# Shaping an antibody Fv against a GCN5-related N-acetyltransferase

Target, a GCN5-related N-acetyltransferase: MLQLKVDSEIVLKEIELSDAEEIFKLIDSDRENLRTWLSFVDSTKEIADTKDFIHSIRFLPEDIRDLVTVIIYKNQKIGLIGFKLTDFENKKTEIGYWITKEFENKGIVTKSVVKMIDYAFDTLKLNRIQIKCGIGNEKSSKIPKKLNFKFEGIERSAELLNGKFIDAEVYSILKDEWKF

Starting Fv, numbered sequentially along each chain: VH: EVQLQQSGPELVQPGASVKISCKTSGYISKFDIIHWVKQSHGKSLEWIGGILFDYELTSYKQSFKDKATLTVDKSSSTAYMELNSLTSEDSAVYYCATRPYAYWGQGTLVTVSA VL: DILLTQSPAILSVSPGERVSFSCRASQSVSNNLHWFQQRINGSPRLLIEYGTKLQSGIPSRFSGSGSGTDFTLTINSVESEDIADYYCQQAFESPYTFGSGTKLEIK

This is the structural model for those sequences.
Amino acid sequence: MLQLKVDSEIVLKEIELSDAEEIFKLIDSDRENLRTWLSFVDSTKEIADTKDFIHSIRFLPEDIRDLVTVIIYKNQKIGLIGFKLTDFENKKTEIGYWITKEFENKGIVTKSVVKMIDYAFDTLKLNRIQIKCGIGNEKSSKIPKKLNFKFEGIERSAELLNGKFIDAEVYSILKDEWKF
Amino acid sequence: EVQLQQSGPELVQPGASVKISCKTSGYISKFDIIHWVKQSHGKSLEWIGGILFDYELTSYKQSFKDKATLTVDKSSSTAYMELNSLTSEDSAVYYCATRPYAYWGQGTLVTVSA
Amino acid sequence: DILLTQSPAILSVSPGERVSFSCRASQSVSNNLHWFQQRINGSPRLLIEYGTKLQSGIPSRFSGSGSGTDFTLTINSVESEDIADYYCQQAFESPYTFGSGTKLEIK
């Protein structure tokens, strides 16, 4: 199973089916925080829902499979970071992430995103990476801003979140722009 | 609880095609995969492939890529497997399963006449 | 493909005996190994997930152990209803594979 060492404290481990129970417990224990900006939280009602999610990634052939990893900080699973809808033909992907509230504001997500960008450009040979953040989600949008992503605009009605359509900010970076 | 109801037994001639249905009922996640499994008489189980129900994305064992075609009809909550160019080696019971393998259909016997 | 070797092919035991089923993988599957029971004329029934996790509705006399390459299914006191074929399956790497099975017989 793939592991990416970010630094002495952070490892990104490729998600596997046996992670389902622990990942569900992370979501369930931090539900009110996570549901603020993550539409999947309310539909994640039992461990089986998390198993289904992991299965939907792992069963696909490698040439269409997204890399999704568990963020491990000081040997503790704290959240996920992964690619979404990787398009190998057009050499682009999107990065999504979440961690539980206890571990916010420690630079963990920023370091993890840097590692995933390096992997996308250097190993997967991609050209474009985007990050989408709901308008007002400053905890999430500070990540692409710190990493000098280009703001491309607003995707109107990008997501149905808690019964309401929300707009999203779209940030991107190209391989030739990446020097971090 | 999910229930899987498969279509009935098929008796077919060599070279023909057959299409097996697997109707789902009960709660289904948008990430549910319908797996298909072959069991020849007196033999073990062999994974054929699977289809991600909502997105209609498929994965196949290499030996079945040219033999089996997996599809879904979301309006009827039914998954299908079509087997083509049938030979006596395709005679078997075929199962659908989901979640990931907690729920199984009752099996569909396919007999390819000599 | 990951080969799963089940042994023995046949287990013959008396009611109340403890019995163990072996499954050995040709390479590590971590804990992504599952155990199934199949009674005559029946569909497979999931007993154990992830090497050790007993499924809801399965009697507590069933247990699973192991990780990596060596896995064991155990029935600590066999009952007549346990007459069946038993299969292991890895879901670690596509294509998913099953073992050849172990038949449990009652003397």
């Amino acid at each position: 199973m793939l592991q990416l060492k970010v630094d002495s404290e952070i490892v990104l481990k490729e998600i596997e089916l046996s992670d389902a129970e622990e990942i569900f417990k992370l979501i369930d224990s931090d539900r009110e925080n996570l549901r603020t900006w993550l539409s999947f939280v309310d539909s994640t009602k039992e461990i089986a829902d998390t198993k289904d999610f992991i299965h939907s990634i792992r069963f696909l052939p490698e040439d269409i499979r997204d890399l999704v990893t568990v963020i491990i900080y000081k040997n503790q699973k704290i959240g996920l970071i992964g690619f979404k809808l990787t398009d190998f033909e057009n050499k682009k992907t999107e990065i999504g992430y979440w961690i539980t509230k206890e571990f916010e504001n420690k630079g963990i997500v920023t370091k993890s995103v840097v590692k995933m960008i390096d992997y996308a450009f250097d190993t997967l040979k991609l050209n474009r990476i985007q990050i989408k953040c709901g308008i007002g989600n400053e905890k999430s949008s500070k990540i692409p801003k710190k990493l000098n992503f280009k703001f491309e605009g607003i995707e109107r009605s990008a997501e149905l979140l808690n019964g309401k359509f929300i707009d999203a900010e779209v940030y991107s970076i190209l391989k030739d722009e990446w020097k971090f | 609880e999910v229930q899987l109801q498969q279509s009935g037994p098929e008796l077919v001639q060599p070279g023909a095609s057959v299409k097996i249905s697997c109707k789902t009922s009960g709660y289904i996640s948008k990430f549910d995969i319908i797996h298909w499994v072959k069991q020849s008489h007196g033999k073990s189980l062999e994974w054929i492939g699977g289809i991600l129900f909502d997105y209609e994305l498929t994965s196949y064992k290499q030996s079945f890529k040219d033999k089996a075609t997996l599809t879904v009809d979301k309006s009827s909550s039914t998954a299908y497997m079509e087997l083509n160019s049938l030979t006596s080696e395709d005679s078997a019971v075929y199962y659908c399963a989901t979640r990931p393998y907690a729920y199984w259909g009752q099996g569909t016997l396919v007999t390819v006449s000599a | 493909d990951i080969l799963l070797t089940q042994s023995p092919a046949i287990l013959s035991v008396s009611p109340g005996e403890r019995v163990s089923f072996s499954c050995r993988a040709s390479q590590s599957v971590s804990n992504n190994l599952h155990w199934f029971q199949q009674r005559i004329n029946g569909s497979p029934r999931l007993l154990i997930e992830y090497g050790t996790k007993l499924q809801s509705g399965i009697p507590s006399r069933f247990s699973g152990s192991g990780s990596g390459t060596d896995f064991t299914l155990t029935i600590n006191s066999v009952e007549s209803e346990d007459i069946a074929d038993y299969y292991c399956q890895q879901a670690f790497e596509s294509p998913y594979t099953f073992g050849s099975g172990t038949k449990l017989e009652i003397k």

Every structure and every effect on binding described here comes from computation rather than experiment.

## The VH loops and VL CDR-L2

Q: Suppose the starting design, our parent sequence, acquires VH Ile51Thr and VH Arg99Trp. Which way does predicted binding move?

A: Downward, most likely. In the parent, VH Arg99 forms salt bridges with target Asp49 and Asp52, which neutral tryptophan cannot do, while VH Ile51 only grazes target Phe59. The mutant has no reliable modelled pose, and this pair cannot tell us how much each substitution costs.

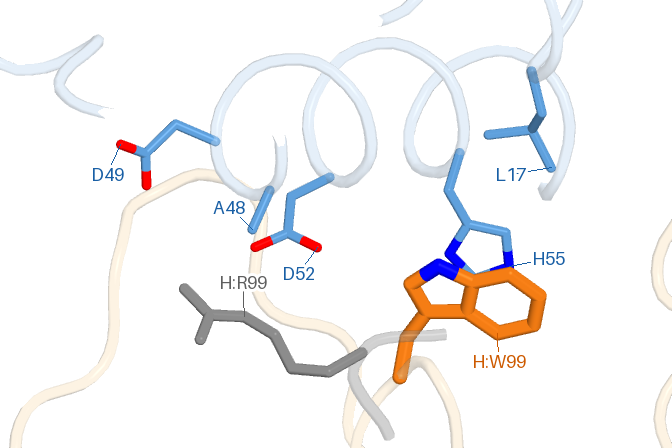
VH Arg99Trp near target Asp49, Asp52 and His55, with the old side chain gray, the new one orange and target residues blue. Only one of the repeated predictions is pictured each time, with dashes for its possible hydrogen bonds; some don't hold up in repeat predictions, and the text doesn't count them.

Q: Would VL Tyr50Phe be expected to raise or lower binding relative to the parent sequence?

A: Raise it, most likely, and the substitution is kept. The CDR-L2 ring still rests against target Leu17 and Lys51 and now meets Ser18 too. Shedding the hydroxyl may let it settle more closely. Elsewhere, VH Ser29 and VH His35 gain hydrogen bonds to target Asp52 and His55, respectively.

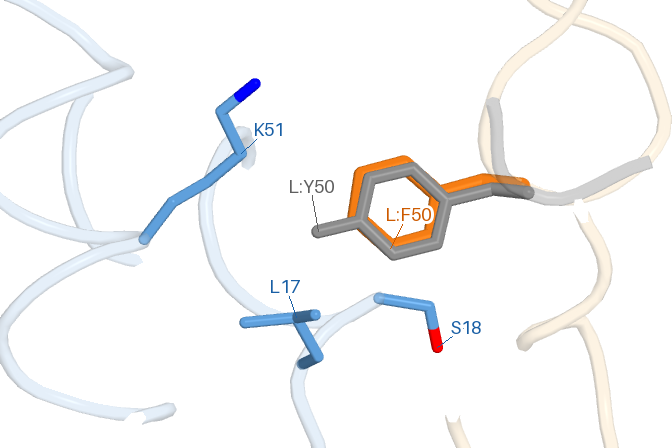
VL Tyr50Phe beside target Leu17, Ser18 and Lys51.

## CDR-L1, CDR-L3 and CDR-H2

Q: Do VL Asn32Ala and VL Tyr96Trp make this Fv a better predicted binder?

A: No, a far worse one. VL Asn32 hydrogen-bonds to target Glu16 and the backbone of target Ser18, bonds that alanine's methyl group cannot make. VL Tyr96 lies against target His55, where tryptophan may be too bulky. Both explanations are tentative, since the mutant cannot be placed with confidence.

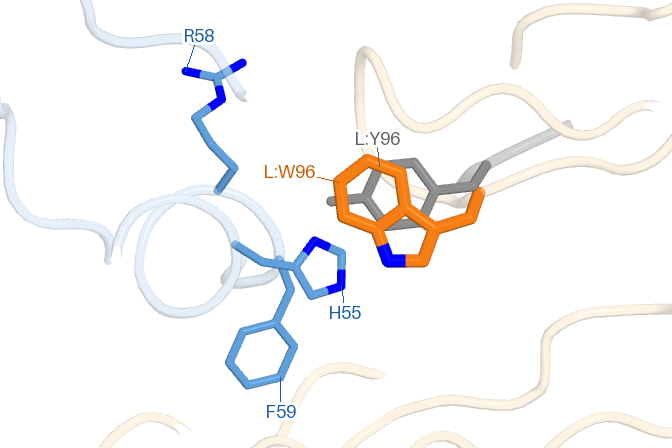
VL Tyr96Trp near target His55, Arg58 and Phe59.

Q: How would you classify VH Ile51Thr alone: affinity-enhancing, affinity-reducing or neutral?

A: Affinity-reducing, by prediction. Isoleucine and threonine both merely brush target Phe59, so the contacts do not explain the loss. Perhaps the hydrophobic isoleucine supports CDR-H2 from within.

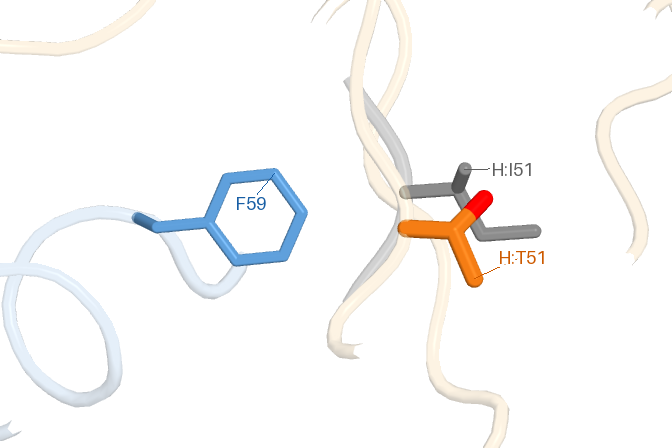
VH Ile51Thr beside target Phe59.

Q: Is the mutant with VH Ser59Phe and VL Asn32Lys a stronger binder than the parent sequence?

A: No, it is predicted to be much weaker. VH Ser59 hydrogen-bonds to the backbone of target Phe59 and fits against that residue and target Pro61. Phenylalanine removes the hydroxyl and adds bulk, while lysine replaces the VL amide that holds target Glu16 and Ser18. No dependable pose emerges to show which matters more.

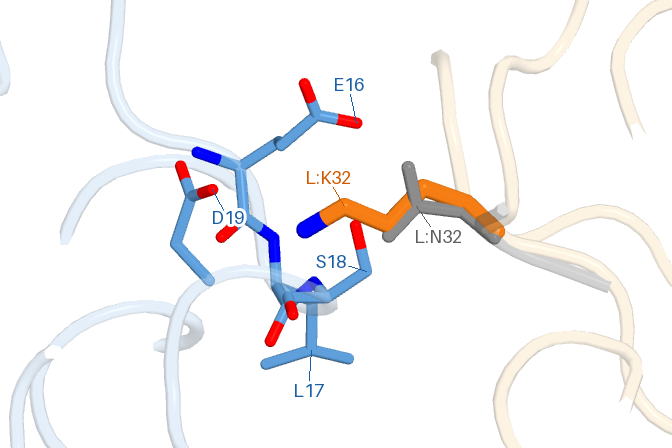
VL Asn32Lys from the double mutant, laid onto the parent's pose near target Glu16, Ser18 and Asp19.

Q: If the parent sequence acquires VL Phe92Trp, where does computed binding go?

A: Sharply downward. VL Phe92 contacts target Met1, and its backbone hydrogen-bonds to target Arg58. Tryptophan keeps Met1 and reaches target Glu16, but that hydrogen bond disappears. So do the bond from VL Asn32 to the target Ser18 backbone and the salt bridges from VL Glu93 to target Arg58 and Arg65. The larger ring seems to displace its neighbours.

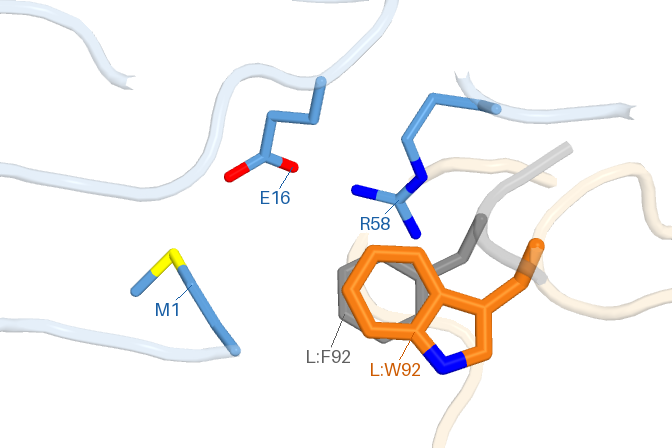
VL Phe92Trp with target Met1, Glu16 and Arg58.

Q: Would VL Asn32Lys on its own be expected to raise or lower binding?

A: Lower it, and by a lot. Lysine might seem a natural partner for target Glu16, but the short asparagine bonds to both that residue and the target Ser18 backbone. With no trustworthy pose, we can only infer that this geometry matters more than charge, which also fits the earlier mutant carrying alanine here.

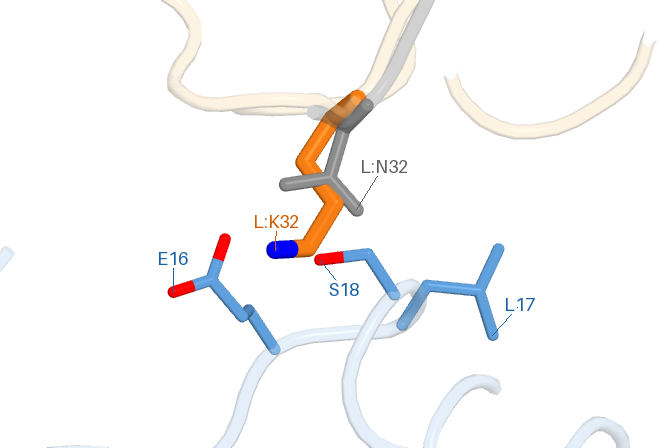
VL Asn32Lys laid onto the parent's pose beside target Glu16, Leu17 and Ser18.

## CDR-H1 and CDR-H2 along the target helix

Q: Do VH Tyr27Arg and VH Leu57Arg make a better binder?

A: No, the prediction is a far worse one. VH Tyr27 hydrogen-bonds to target Asp49, and VH Leu57 makes a hydrophobic contact with target Leu60. A charged arginine plausibly suits that leucine poorly, but the mutant's placement is uncertain and neither substitution is tested alone.

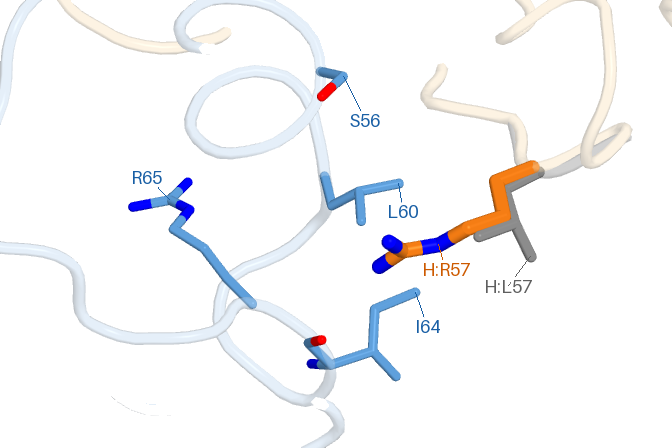
VH Leu57Arg laid onto the parent's pose near target Ser56, Leu60, Ile64 and Arg65.

Q: Is VH Ile33Val best classed as affinity-enhancing, affinity-reducing or neutral?

A: Affinity-enhancing in the prediction, so it joins the parent sequence. Valine keeps isoleucine's contacts with target His55 and Phe59 and adds target Ser56, while VH Pro100 now reaches target Leu17. Trimming a carbon while staying branched and hydrophobic may let the helix sit closer.

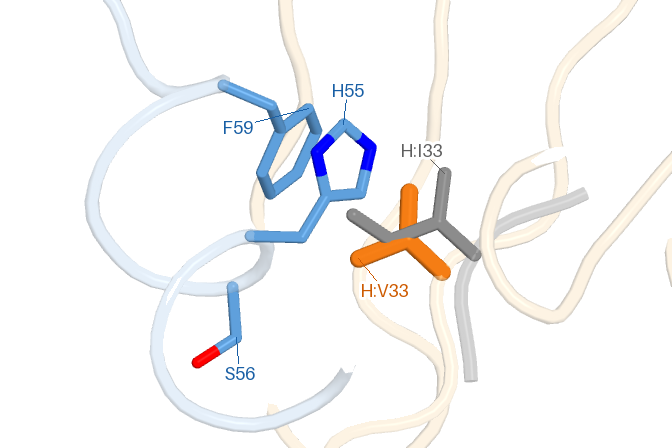
VH Ile33Val with target His55, Ser56 and Phe59.

## The first and third loops of both chains

Q: Is the mutant with VL Ser30Thr and VL Ser94Asn stronger than the parent sequence?

A: No, its predicted binding is weaker. VL residue 30 still hydrogen-bonds to target Glu16, and VL residue 94 still just skims target Phe59. The cost may lie elsewhere. Although VL Asn31 gains a hydrogen bond to target Ser18, VL Asn32 loses that residue's backbone, VL Glu93 loses target Arg58, and VH Pro100 leaves target Leu17.

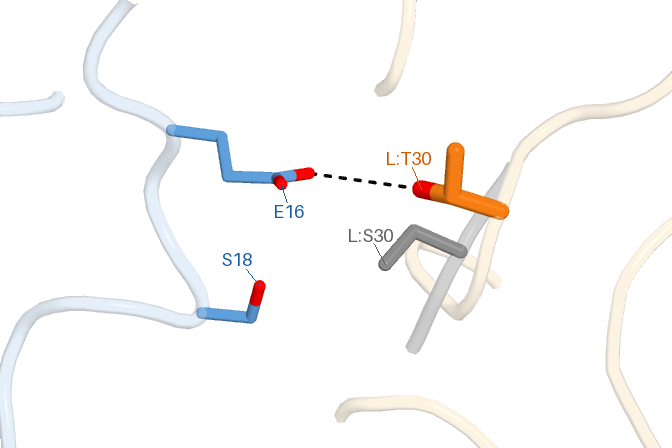
VL Ser30Thr near target Glu16 and Ser18.

Q: Imagine the parent sequence takes on VH Phe31Tyr and VH Pro100Val. Which direction does modelled binding move?

A: Upward, most likely, and both are carried forward. Tyrosine covers target Asp52, Phe53 and Ser56 just as phenylalanine does. Valine keeps proline's contact with target His55 but trades target Leu17 for Lys51, perhaps because CDR-H3 is freer without the proline ring. Credit belongs to the pair. VL Glu93 loses its salt bridges to target Arg58 and Arg65, so these appear dispensable.

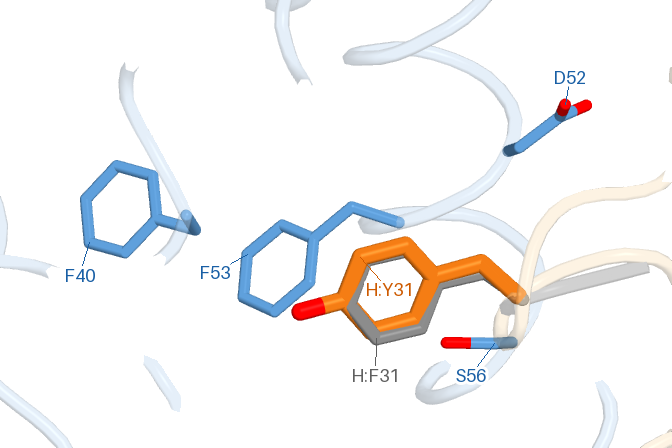
VH Phe31Tyr with target Phe40, Asp52, Phe53 and Ser56.

Q: Should we expect VH Asp32Asn with VH Ser59Gln to raise or lower binding?

A: Neither; predicted binding is about unchanged, and the parent stays. Asparagine removes a negative charge near target Asp52 but finds no lasting contact. Glutamine preserves serine's hydrogen bond to the target Phe59 backbone and its fit against target Phe59 and Pro61. Contacts gained and lost elsewhere may cancel out.

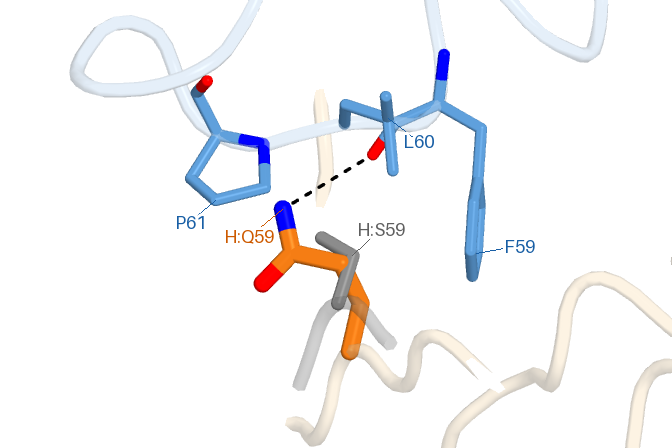
VH Ser59Gln beside target Phe59, Leu60 and Pro61.

Q: Do VL Ser30Asn and VL Ser94Pro make this Fv a better binder?

A: Yes, they are predicted to, and both enter the parent sequence. Asparagine keeps the hydrogen bond to target Glu16 and also nestles against it. Proline presses on target Phe59, which serine hardly reaches. VL Glu93 regains its salt bridges to target Arg58 and Arg65, though it also nears the like-charged target Glu62. Proline may steady CDR-L3, but its share of the gain is unknown.

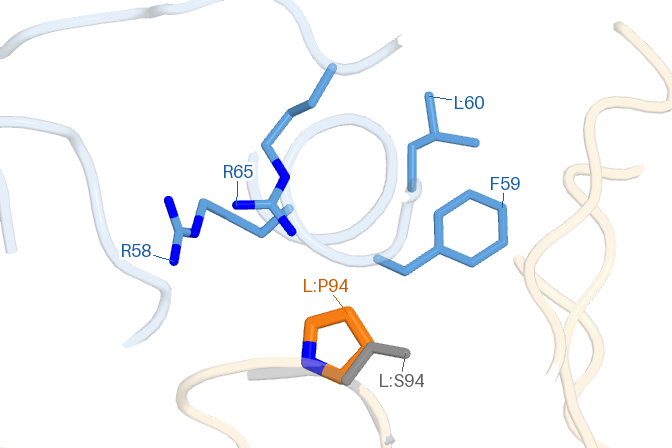
VL Ser94Pro near target Arg58, Phe59 and Arg65.

## Around target Phe59 and Asp52

Q: Where does VL Tyr96Leu belong: affinity-enhancing, affinity-reducing or neutral?

A: Neutral, as computed, so tyrosine stays. It lies against target His55 and Phe59 and hydrogen-bonds to the latter's backbone, whereas leucine scarcely meets either. VH His35 gains contact with target Phe59, which may compensate. A well-connected residue is not necessarily an essential one.

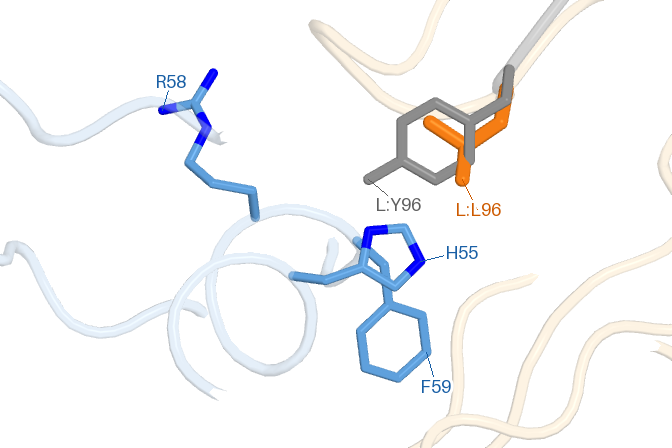
VL Tyr96Leu with target His55, Arg58 and Phe59.

Q: Does the mutant with VH Gly50Trp and VH Leu52Lys bind more strongly than the parent sequence?

A: No, far more weakly in the prediction. Tryptophan reaches target Phe59 and Leu60, where glycine offers almost nothing. But VH Leu52 sits against target Ser56 and Phe59, and lysine retains only a faint touch on Ser56. VH Ser59 also loses its hold on target Phe59, and VH Val33 parts from target Ser56. Added bulk, added charge or both may disrupt this snug patch.

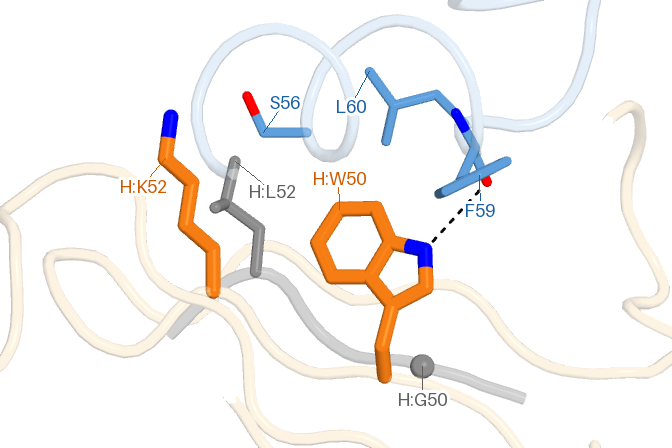
VH Gly50Trp and VH Leu52Lys near target Ser56, Phe59 and Leu60.

Q: If the parent sequence acquires VH Asp32Glu, which way does predicted binding move?

A: Probably nowhere, and the substitution is not kept. Aspartate sits close to the like-charged target Asp52, while glutamate has no steady target contact. As with the mutant carrying asparagine here, relieving the apparent repulsion brings no clear benefit.

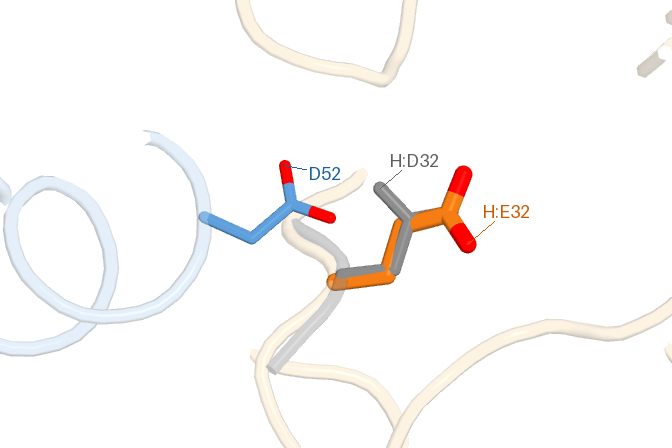
VH Asp32Glu near target Asp52.

## The whole interface

The best design carries VH Phe31Tyr, Ile33Val and Pro100Val with VL Ser30Asn, Tyr50Phe and Ser94Pro. It is predicted to bind far better than the starting Fv, and its interface is modelled with confidence.

Its sequence: VH: EVQLQQSGPELVQPGASVKISCKTSGYISKYDVIHWVKQSHGKSLEWIGGILFDYELTSYKQSFKDKATLTVDKSSSTAYMELNSLTSEDSAVYYCATRVYAYWGQGTLVTVSA VL: DILLTQSPAILSVSPGERVSFSCRASQSVNNNLHWFQQRINGSPRLLIEFGTKLQSGIPSRFSGSGSGTDFTLTINSVESEDIADYYCQQAFEPPYTFGSGTKLEIK

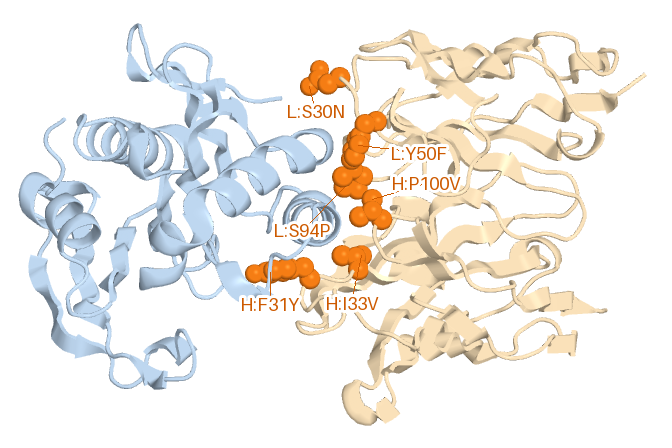
The final complex, with the target pale blue, the binder pale orange and side chains that differ from the start as orange spheres.

What does this target want from a binder? Along its helix from Asp52 to Phe59, and at neighbouring Leu60, the predictions favor closely fitting, mostly nonpolar side chains: an aromatic ring at VH 31, valines at VH 33 and 100, leucines at VH 52 and 57, and proline at VL 94. Phenylalanine at VL 50 suits target Leu17 and Lys51. Among the gains, only VH Val33 and VL Phe50 are isolated by single substitutions.

Around that core, the predictions favor well-placed polar groups. Above all, they favor keeping VL Asn32 against target Glu16 and Ser18, with VL Asn30 alongside. The favored design also retains a hydrogen-bonding side chain at VH 59 and pairs VH Arg99 with target Asp49 and Asp52, VL Glu49 with target Lys51, and VL Lys53 with target Glu21, though those VL positions are untested. VH 32 and VL 96 tolerate some change.

The predictions disfavor lysine at VL 32, tryptophan at VL 92 and threonine at VH 51. Paired substitutions also suggest avoiding larger rings or new positive charges around target Phe59 and Leu60.